The target is large ribosomal subunit protein uL22: MTKLDTTAEVKAIARYVRMSPLKVRRVLDQIRGRSYREALIILEFMPYKACEPVLKVLRSAVANAEHNEGLEPADLVVSQAFADGGPSLRRFRPRAQGRAYQIRKPTCHITVAVAPALADN

The starting binder is a nanobody, numbered sequentially along its chain: QLQLVESGGGLVQAGGSLRLSCTASGSSDYMGWFRQGPGKEREFVAYIRTKSGSTYYADSVKGRFTISRDNAKNTLYLQMNSLKSEDTAVYYCAAAYMDDDVVVKVWGKGTRVTVSS

A model of the two together, with the target as the first chain:
């Protein structure tokens, strides 16, 4: 079992992503607890549209860890990965006869955090 | 370059079973199965992490399909049970690994599975 130095945890957040949190969570569940290297492979292997914004947030978290804390990307593990629901975007859709109607487009906020692994034993 | 050769496809009646095999010429970090039905986009079926044996399945096949790997033979399997006409597709083996900071993903040529009603 890999132990993490949570005091060195670094995160990134993408807000107002135009995607359902449910679609994003299925990707996030696959990378949670994986090393950065493994997460990259998973995100390339899975053919979901949600992989693109998740990859961007993951890379931002790793870049922040490298630049701000001097951590090596090779030592990083995904310590948190979750999505919160955001506001729905309202759209006005005209009809051929009668009144227009509203549609709602979901948004979400994606958080990915990384932390270095502690030495084994 | 890593090469993947699939086998085991064929014609089977609905409710039947079929086992697909994929032999790899070398090692990889992840192996999996994808499929493409007539006039459809290629879709994910299942993958296995080669080191730990951890698996993940698409919802449409969960409980009916089992992915496994024989490390000694470097061979990936897909046991398909309770087959439905919707499972008709060309099934592709895939593998992924990291080569000098670049993710490499490799595909087999595919094996056809037809499920008759």
């Amino acid at each position: 079992m890999t132990k993490l130095d949570t005091t060195a945890e670094v995160k990134a957040i993408a807000r107002y992503v135009r995607m359902s949190p449910l679609k994003v969570r299925r990707v996030l569940d696959q990378i949670r607890g994986r090393s950065y290297r493994e997460a990259l492979i998973i995100l390339e292997f899975m053919p979901y549209k949600a992989c693109e914004p998740v990859l961007k947030v993951l890379r931002s978290a790793v870049a922040n860890a490298e630049h701000n804390e001097g951590l090596e990307p090779a030592d990083l593990v995904v310590s948190q990965a979750f999505a919160d629901g955001g506001p729905s975007l309202r759209r006005f859709r005209p009809r051929a006869q009668g009144r227009a109607y509203q549609i709602r487009k979901p948004t979400c906020h994606i958080t990915v955090a990384v932390a270095p692994a502690l030495a084994d034993n | 370059q890593l090469q993947l050769v699939e086998s085991g496809g064929g014609l089977v009646q609905a409710g039947g079973s079929l086992r697909l095999s994929c032999t790899a010429s070398g090692s990889s970090d992840y192996m999996g199965w994808f499929r493409q039905g007539p006039g459809k986009e290629r879709e994910f079926v299942a993958y296995i992490r080669t080191k730990s044996g951890s698996t993940y399945y698409a919802d449409s096949v969960k409980g009916r399909f089992t992915i496994s790997r024989d490390n000694a033979k470097n061979t990936l399997y897909l046991q398909m049970n309770s087959l439905k006409s919707e499972d008709t597709a060309v099934y592709y083996c895939a593998a992924a690994y990291m080569d000098d900071d670049v993710v490499v993903k490799v595909w087999g040529k595919g094996t056809r599975v037809t499920v008759s009603s």

Every structure and every effect on binding described here is a computational prediction, not a measurement.

## Tryptophan at position 30

The first mutant carries Tyr30→Trp, replacing a binder ring that rests on the target's Ile41 and Ile42. Given this edit, it is expected to fall short of the starting design in binding. No reliable pose emerges, but the larger indole may fit poorly against this helix. The starting design remains the current lead.

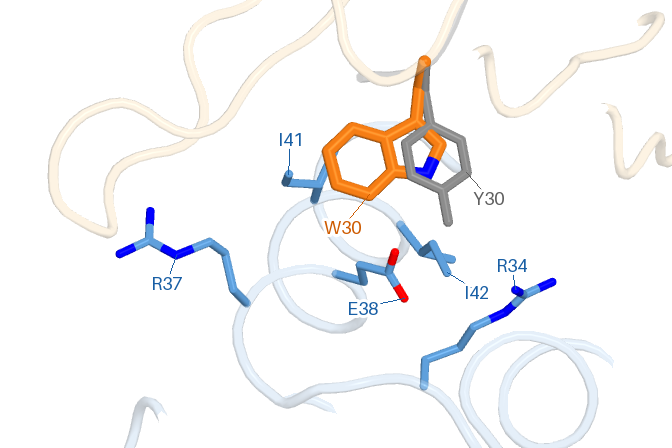
Tyr30→Trp, laid onto the earlier pose near target Glu38, Ile41 and Ile42, with the old side chain gray, the new one orange and target residues blue. Only one of the repeated predictions is pictured each time, with dashes for its possible hydrogen bonds; the text counts only contacts that most of the models share.

## Tryptophan at position 105

Lys105→Trp replaces a lysine that hydrogen-bonds to the backbone of target Glu44 and Phe45 and leans on Phe45. Predicted recognition of the target is poorer than in the current lead. The mutant cannot be placed with confidence; plausibly, a rigid ring cannot reach the backbone oxygens as a flexible amine does.

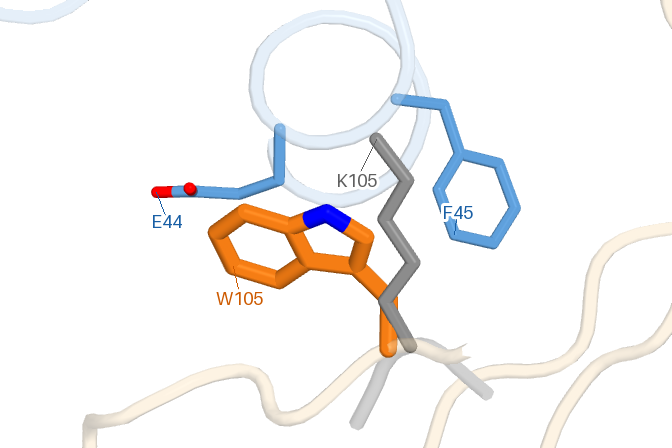
Lys105→Trp beside target Glu44 and Phe45.

## Serine at position 47

Tyr47→Ser shortens a side chain that hydrogen-bonds to target Gln30 and lies against target Phe45. The calculations indicate that the edit disfavors complex formation. The new contacts are uncertain, but serine probably holds its hydroxyl too far back, and it offers no aromatic surface.

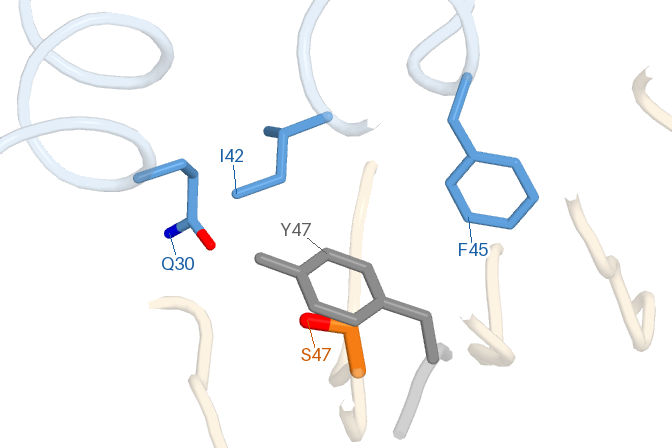
Tyr47→Ser with target Gln30, Ile42 and Phe45.

## Lysines at positions 30 and 97

Tyr30→Lys + Tyr97→Lys removes the ring on target Ile41 and Ile42, along with one that only grazes Ile41. The mutant is expected to bind less well than the current lead. Its pose is unresolved. Charge beside these isoleucines is a likely cost, although neither edit can be blamed individually.

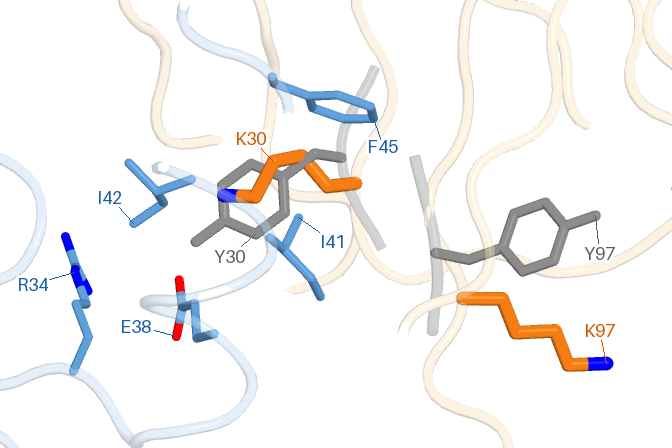
Tyr30→Lys + Tyr97→Lys near target Glu38, Ile41, Ile42 and Phe45.

## Aspartate at position 52

Ser52→Asp alters a residue with no lasting contact with the target. Predicted recognition improves, and this mutant becomes the current lead. Asp52 only brushes target Arg34, so close packing does not explain the gain. The carboxylate may attract that arginine from a distance and ease its repulsion of the binder's nearby Arg49.

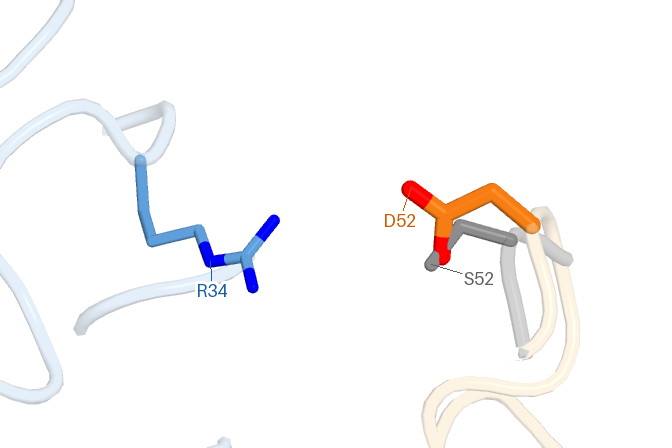
Ser52→Asp and target Arg34.

## Histidine at 47, methionine at 95

In Tyr47→His + Ala95→Met, the outgoing tyrosine hydrogen-bonds to target Gln30 and meets target Phe45, which the alanine scarcely reaches. By calculation, the pair disfavors complex formation relative to the current lead. His47 merely skims Gln30 and Phe45, and Met95 remains marginal, though binder Lys105 gains contact with target Glu44. Losing the tyrosine's interactions is a plausible cause, as with serine, but the edits are not separated.

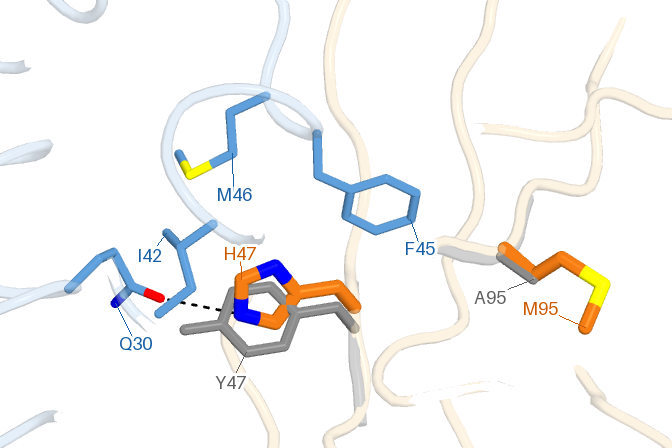
Tyr47→His + Ala95→Met among target Gln30, Ile42, Phe45 and Met46.

## Arginine at position 30

Tyr30→Arg replaces a ring that, in the current lead, covers target Glu38, Ile41 and Ile42. Given this edit, binding is expected to weaken. Arg30 forms a salt bridge with Glu38 and touches target Ile42 and Phe45, while binder Tyr56 reaches target Met46. However, the arginine leaves Ile41 and sits close to target Arg34, and the lost packing and like charge may outweigh the bridge.

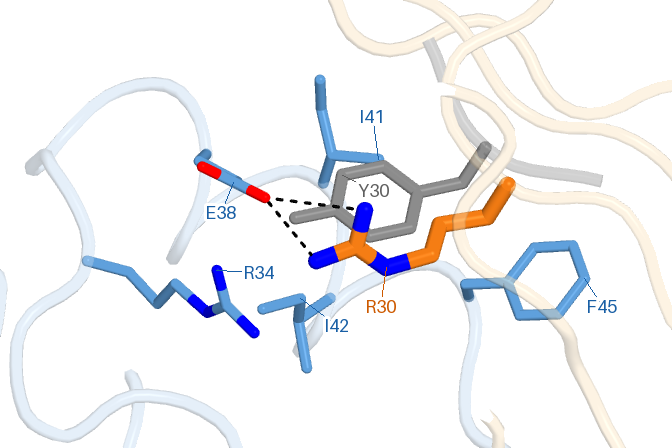
Tyr30→Arg with target Arg34, Glu38, Ile41, Ile42 and Phe45.

## Lysine at 56, leucine at 94

Tyr56→Lys + Ala94→Leu changes residues that lie against target Gln30 and Phe45, respectively. Modelled recognition is poorer than in the current lead. Without a dependable pose, the cause stays open: leucine might crowd Phe45, or lysine might be a poor substitute for the ring.

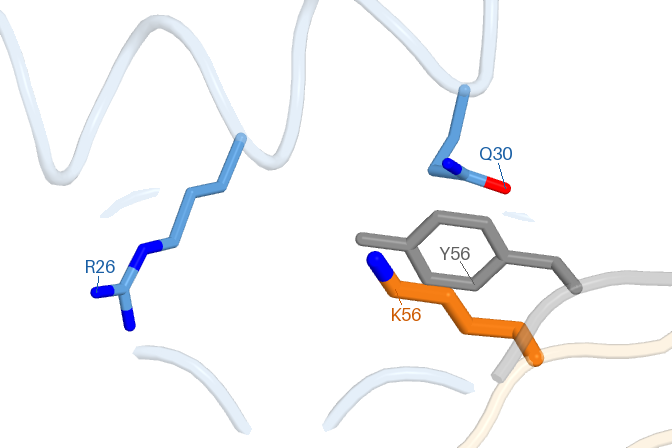
The Tyr56→Lys edit near target Arg26 and Gln30.

## Leucine at position 98

Met98→Leu exchanges a side chain that lies across target Arg37, Leu40 and Ile41. The calculations find the edit roughly neutral toward complex formation, and the current lead keeps methionine. Leu98 holds Arg37 and Ile41 but not Leu40. Elsewhere, binder Tyr56 meets target Met46 and binder Asp101 forms a salt bridge with Arg37, so gains and losses may cancel.

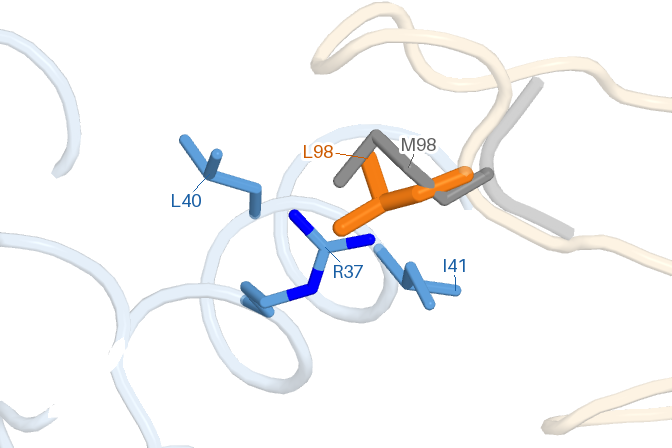
Met98→Leu against target Arg37, Leu40 and Ile41.

## Methionine at position 103

Val103→Met lengthens a residue nestled against target Leu40, Ile41 and Glu44. The mutant is expected to fall short of the current lead in binding. Its placement is uncertain, but a long, flexible chain may suit this spot less well than a compact, branched one.

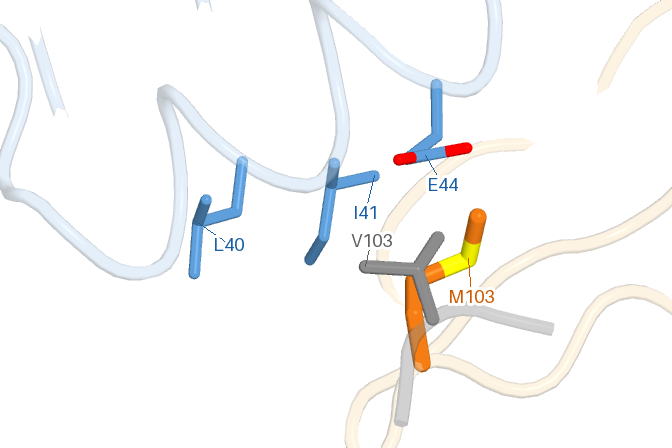
Val103→Met near target Leu40, Ile41 and Glu44.

## Leucine at position 103

Val103→Leu replaces the same valine, with its contacts to target Leu40, Ile41 and Glu44. Predicted recognition is improved over the current lead, and the edit is carried forward with Asp52. Leu103 touches Ile41 and Glu44, while both it and binder Met98 lose Leu40. Binder Lys105 gains a salt bridge to Glu44, and binder Tyr56 meets target Met46. The benefit may therefore come from a small resettling of the interface around a branched side chain.

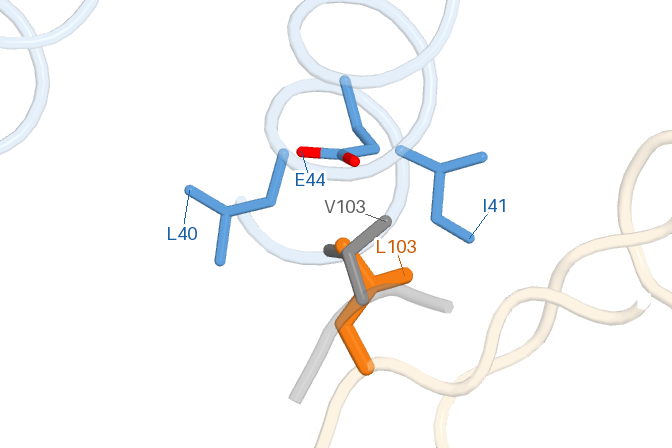
Val103→Leu with target Leu40, Ile41 and Glu44.

## Valine at position 96

Ala96→Val enlarges a residue that sits against target Phe45. The calculations indicate that the edit strongly disfavors complex formation relative to the current lead. Val96 adds target Ile41 to its contacts, and binder Phe34 reaches target Pro47, but binder Lys105 trades its salt bridge with target Glu44 for a backbone hydrogen bond. That trade may contribute, though the contacts hardly explain so large a loss.

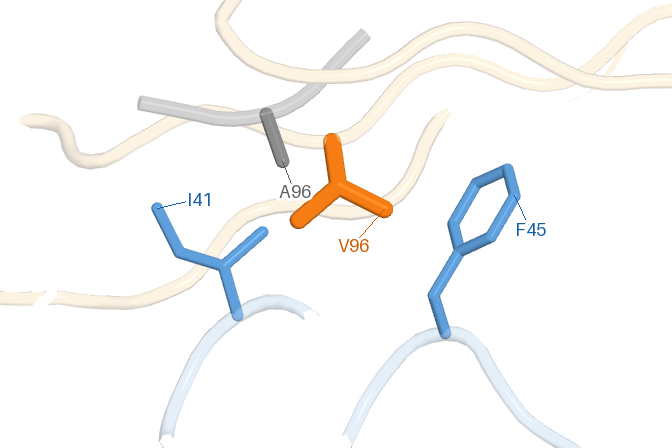
Ala96→Val beside target Ile41 and Phe45.

## Valine at 96, phenylalanine at 98

Ala96→Val + Met98→Phe changes the alanine on target Phe45 together with the methionine on target Arg37 and Ile41. Given both edits, the mutant is expected to surpass the current lead in binding, and it takes over that role.

Val96 contacts target Ile41, Glu44 and Phe45, while Phe98 spans target Arg37, Leu40 and Ile41. Binder Asp52 now forms a salt bridge with target Arg34, and binder Tyr56 hydrogen-bonds to target Tyr48. Binder Phe44 gains contact with Phe45 as binder Lys105 loses it. Because valine alone fares badly, Phe98 makes the difference in this background, perhaps by seating the binder so that valine fits. Phe98 is not tested alone, so whether valine helps is unknown.

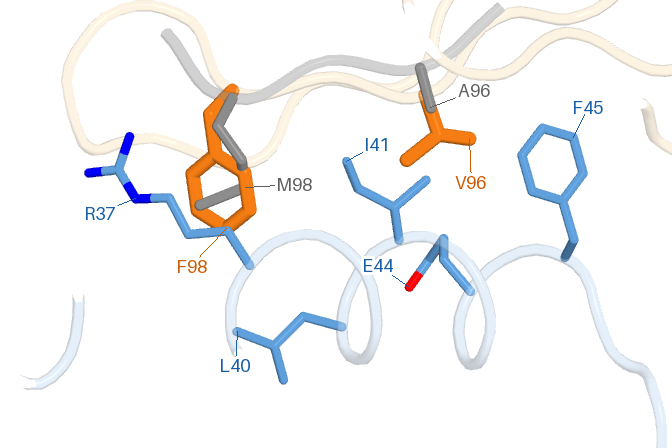
Ala96→Val + Met98→Phe along target Arg37, Leu40, Ile41, Glu44 and Phe45.

## Glutamine at 49, glutamate at 56

Arg49→Gln + Tyr56→Glu removes an arginine that pairs with target Glu38 and lies against the like-charged target Arg34. It also removes a tyrosine that touches target Gln30, Met46 and Tyr48, hydrogen-bonding to the last. Predicted recognition is far poorer than in the current lead.

Gln49 only grazes Arg34 and has no bridge to Glu38. Glu56 keeps the Tyr48 interactions and pairs with target Arg26, but leaves Gln30 and Met46. On the binder, Lys51 now pairs with Glu38, Tyr47 meets Met46, and the Tyr57 backbone bonds to Arg26. These additions apparently cannot replace what is lost, though each edit's share is unknown.

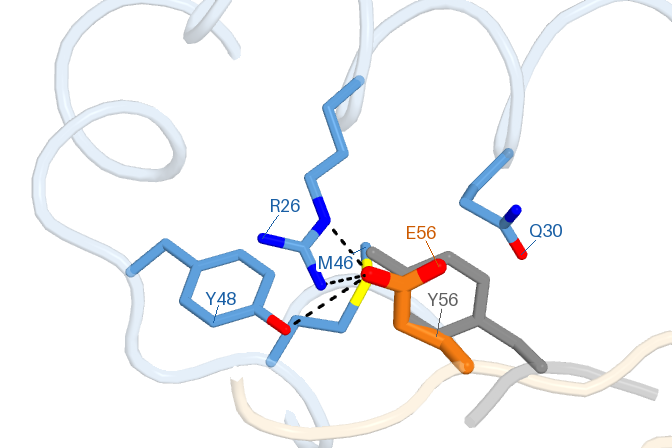
The Tyr56→Glu edit with target Arg26, Gln30, Met46 and Tyr48.

## Histidine at position 105

Lys105→His replaces a lysine that lies along target Glu44 and forms a salt bridge with it. Complex formation is computed to be less favorable than for the current lead. His105 makes only a hydrogen bond to Glu44, and a short, mostly neutral imidazole is probably a weaker partner for the carboxylate.

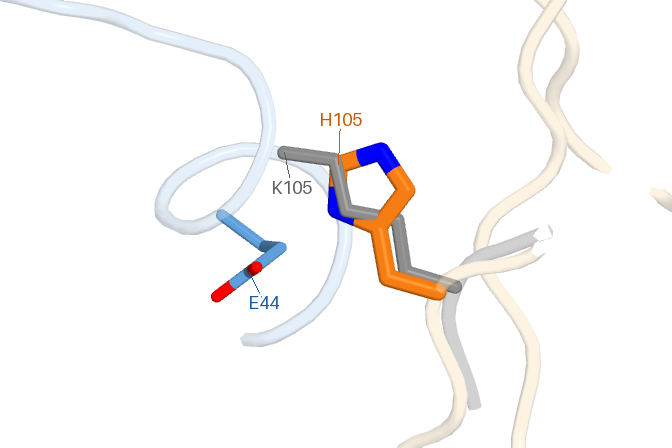
Lys105→His and target Glu44.

## Lysine at position 49

Arg49→Lys keeps the charge of the residue that bridges to target Glu38 and rests against target Arg34. The mutant is expected to fall far short of the current lead in binding. Lys49 retains the salt bridge but leaves Arg34. Binder Tyr30 loses its packing against target Glu38 and Ile42, and binder Phe44 loses target Phe45. Charge alone seems insufficient: the flat guanidinium may stack against Arg34 and help position the neighboring contacts.

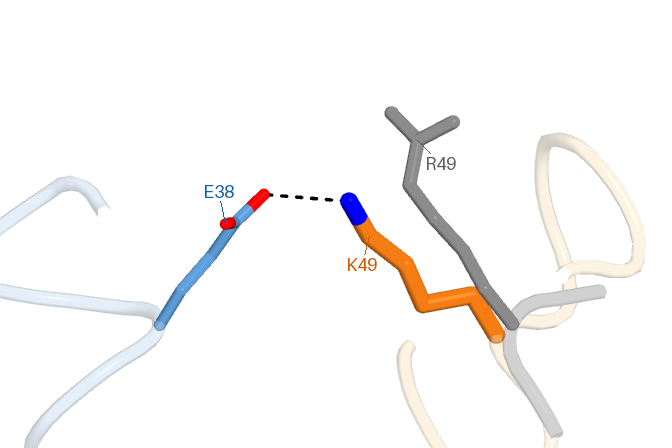
Arg49→Lys beside target Glu38, with the old binder laid onto the new pose.

## The resulting design

The best design carries Ser52→Asp + Ala96→Val + Met98→Phe + Val103→Leu. It is predicted to bind far better than the starting nanobody, with moderate confidence in the modelled interface.

Its sequence is: QLQLVESGGGLVQAGGSLRLSCTASGSSDYMGWFRQGPGKEREFVAYIRTKDGSTYYADSVKGRFTISRDNAKNTLYLQMNSLKSEDTAVYYCAAVYFDDDVLVKVWGKGTRVTVSS

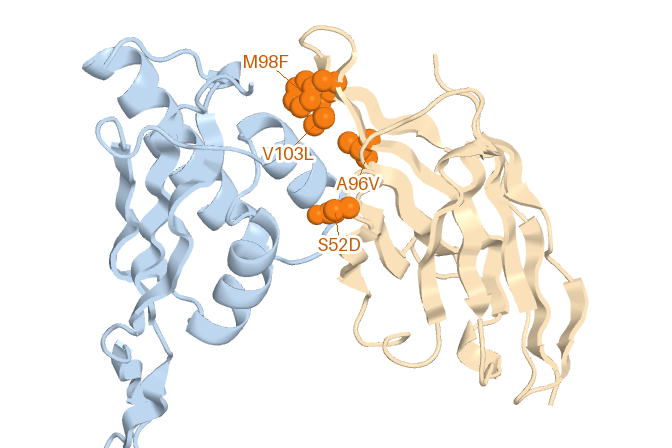
The final complex, with the target pale blue, the binder pale orange and side chains that differ from the start as orange spheres.

## What the target wants

The predictions favor a nonpolar cover over the target's helical Leu40, Ile41, Ile42 and Phe45. The binder supplies it through Tyr30, Phe34, Phe44, Tyr47, Val96 paired with Phe98, and a branched Leu103. Tyrosine suits binder positions 30 and 47, where it combines packing with hydrogen bonds to target Glu38 and Gln30, and binder Tyr56 extends the surface to target Met46 and Tyr48.

Around this patch, the predictions favor complementary charges. Binder Arg49 and Lys105 meet target Glu38 and Glu44, while binder Asp52, Asp59 and Asp101 meet target Arg34, Arg26 and Arg37.

In the binder, they disfavor tryptophan or positive charge at 30, a smaller residue at 47, methionine at 103, tryptophan or histidine at 105, and valine at 96 without Phe98. Even lysine is a poor replacement for Arg49, which suggests that a salt bridge is worth keeping or adding only when the packing around it also holds.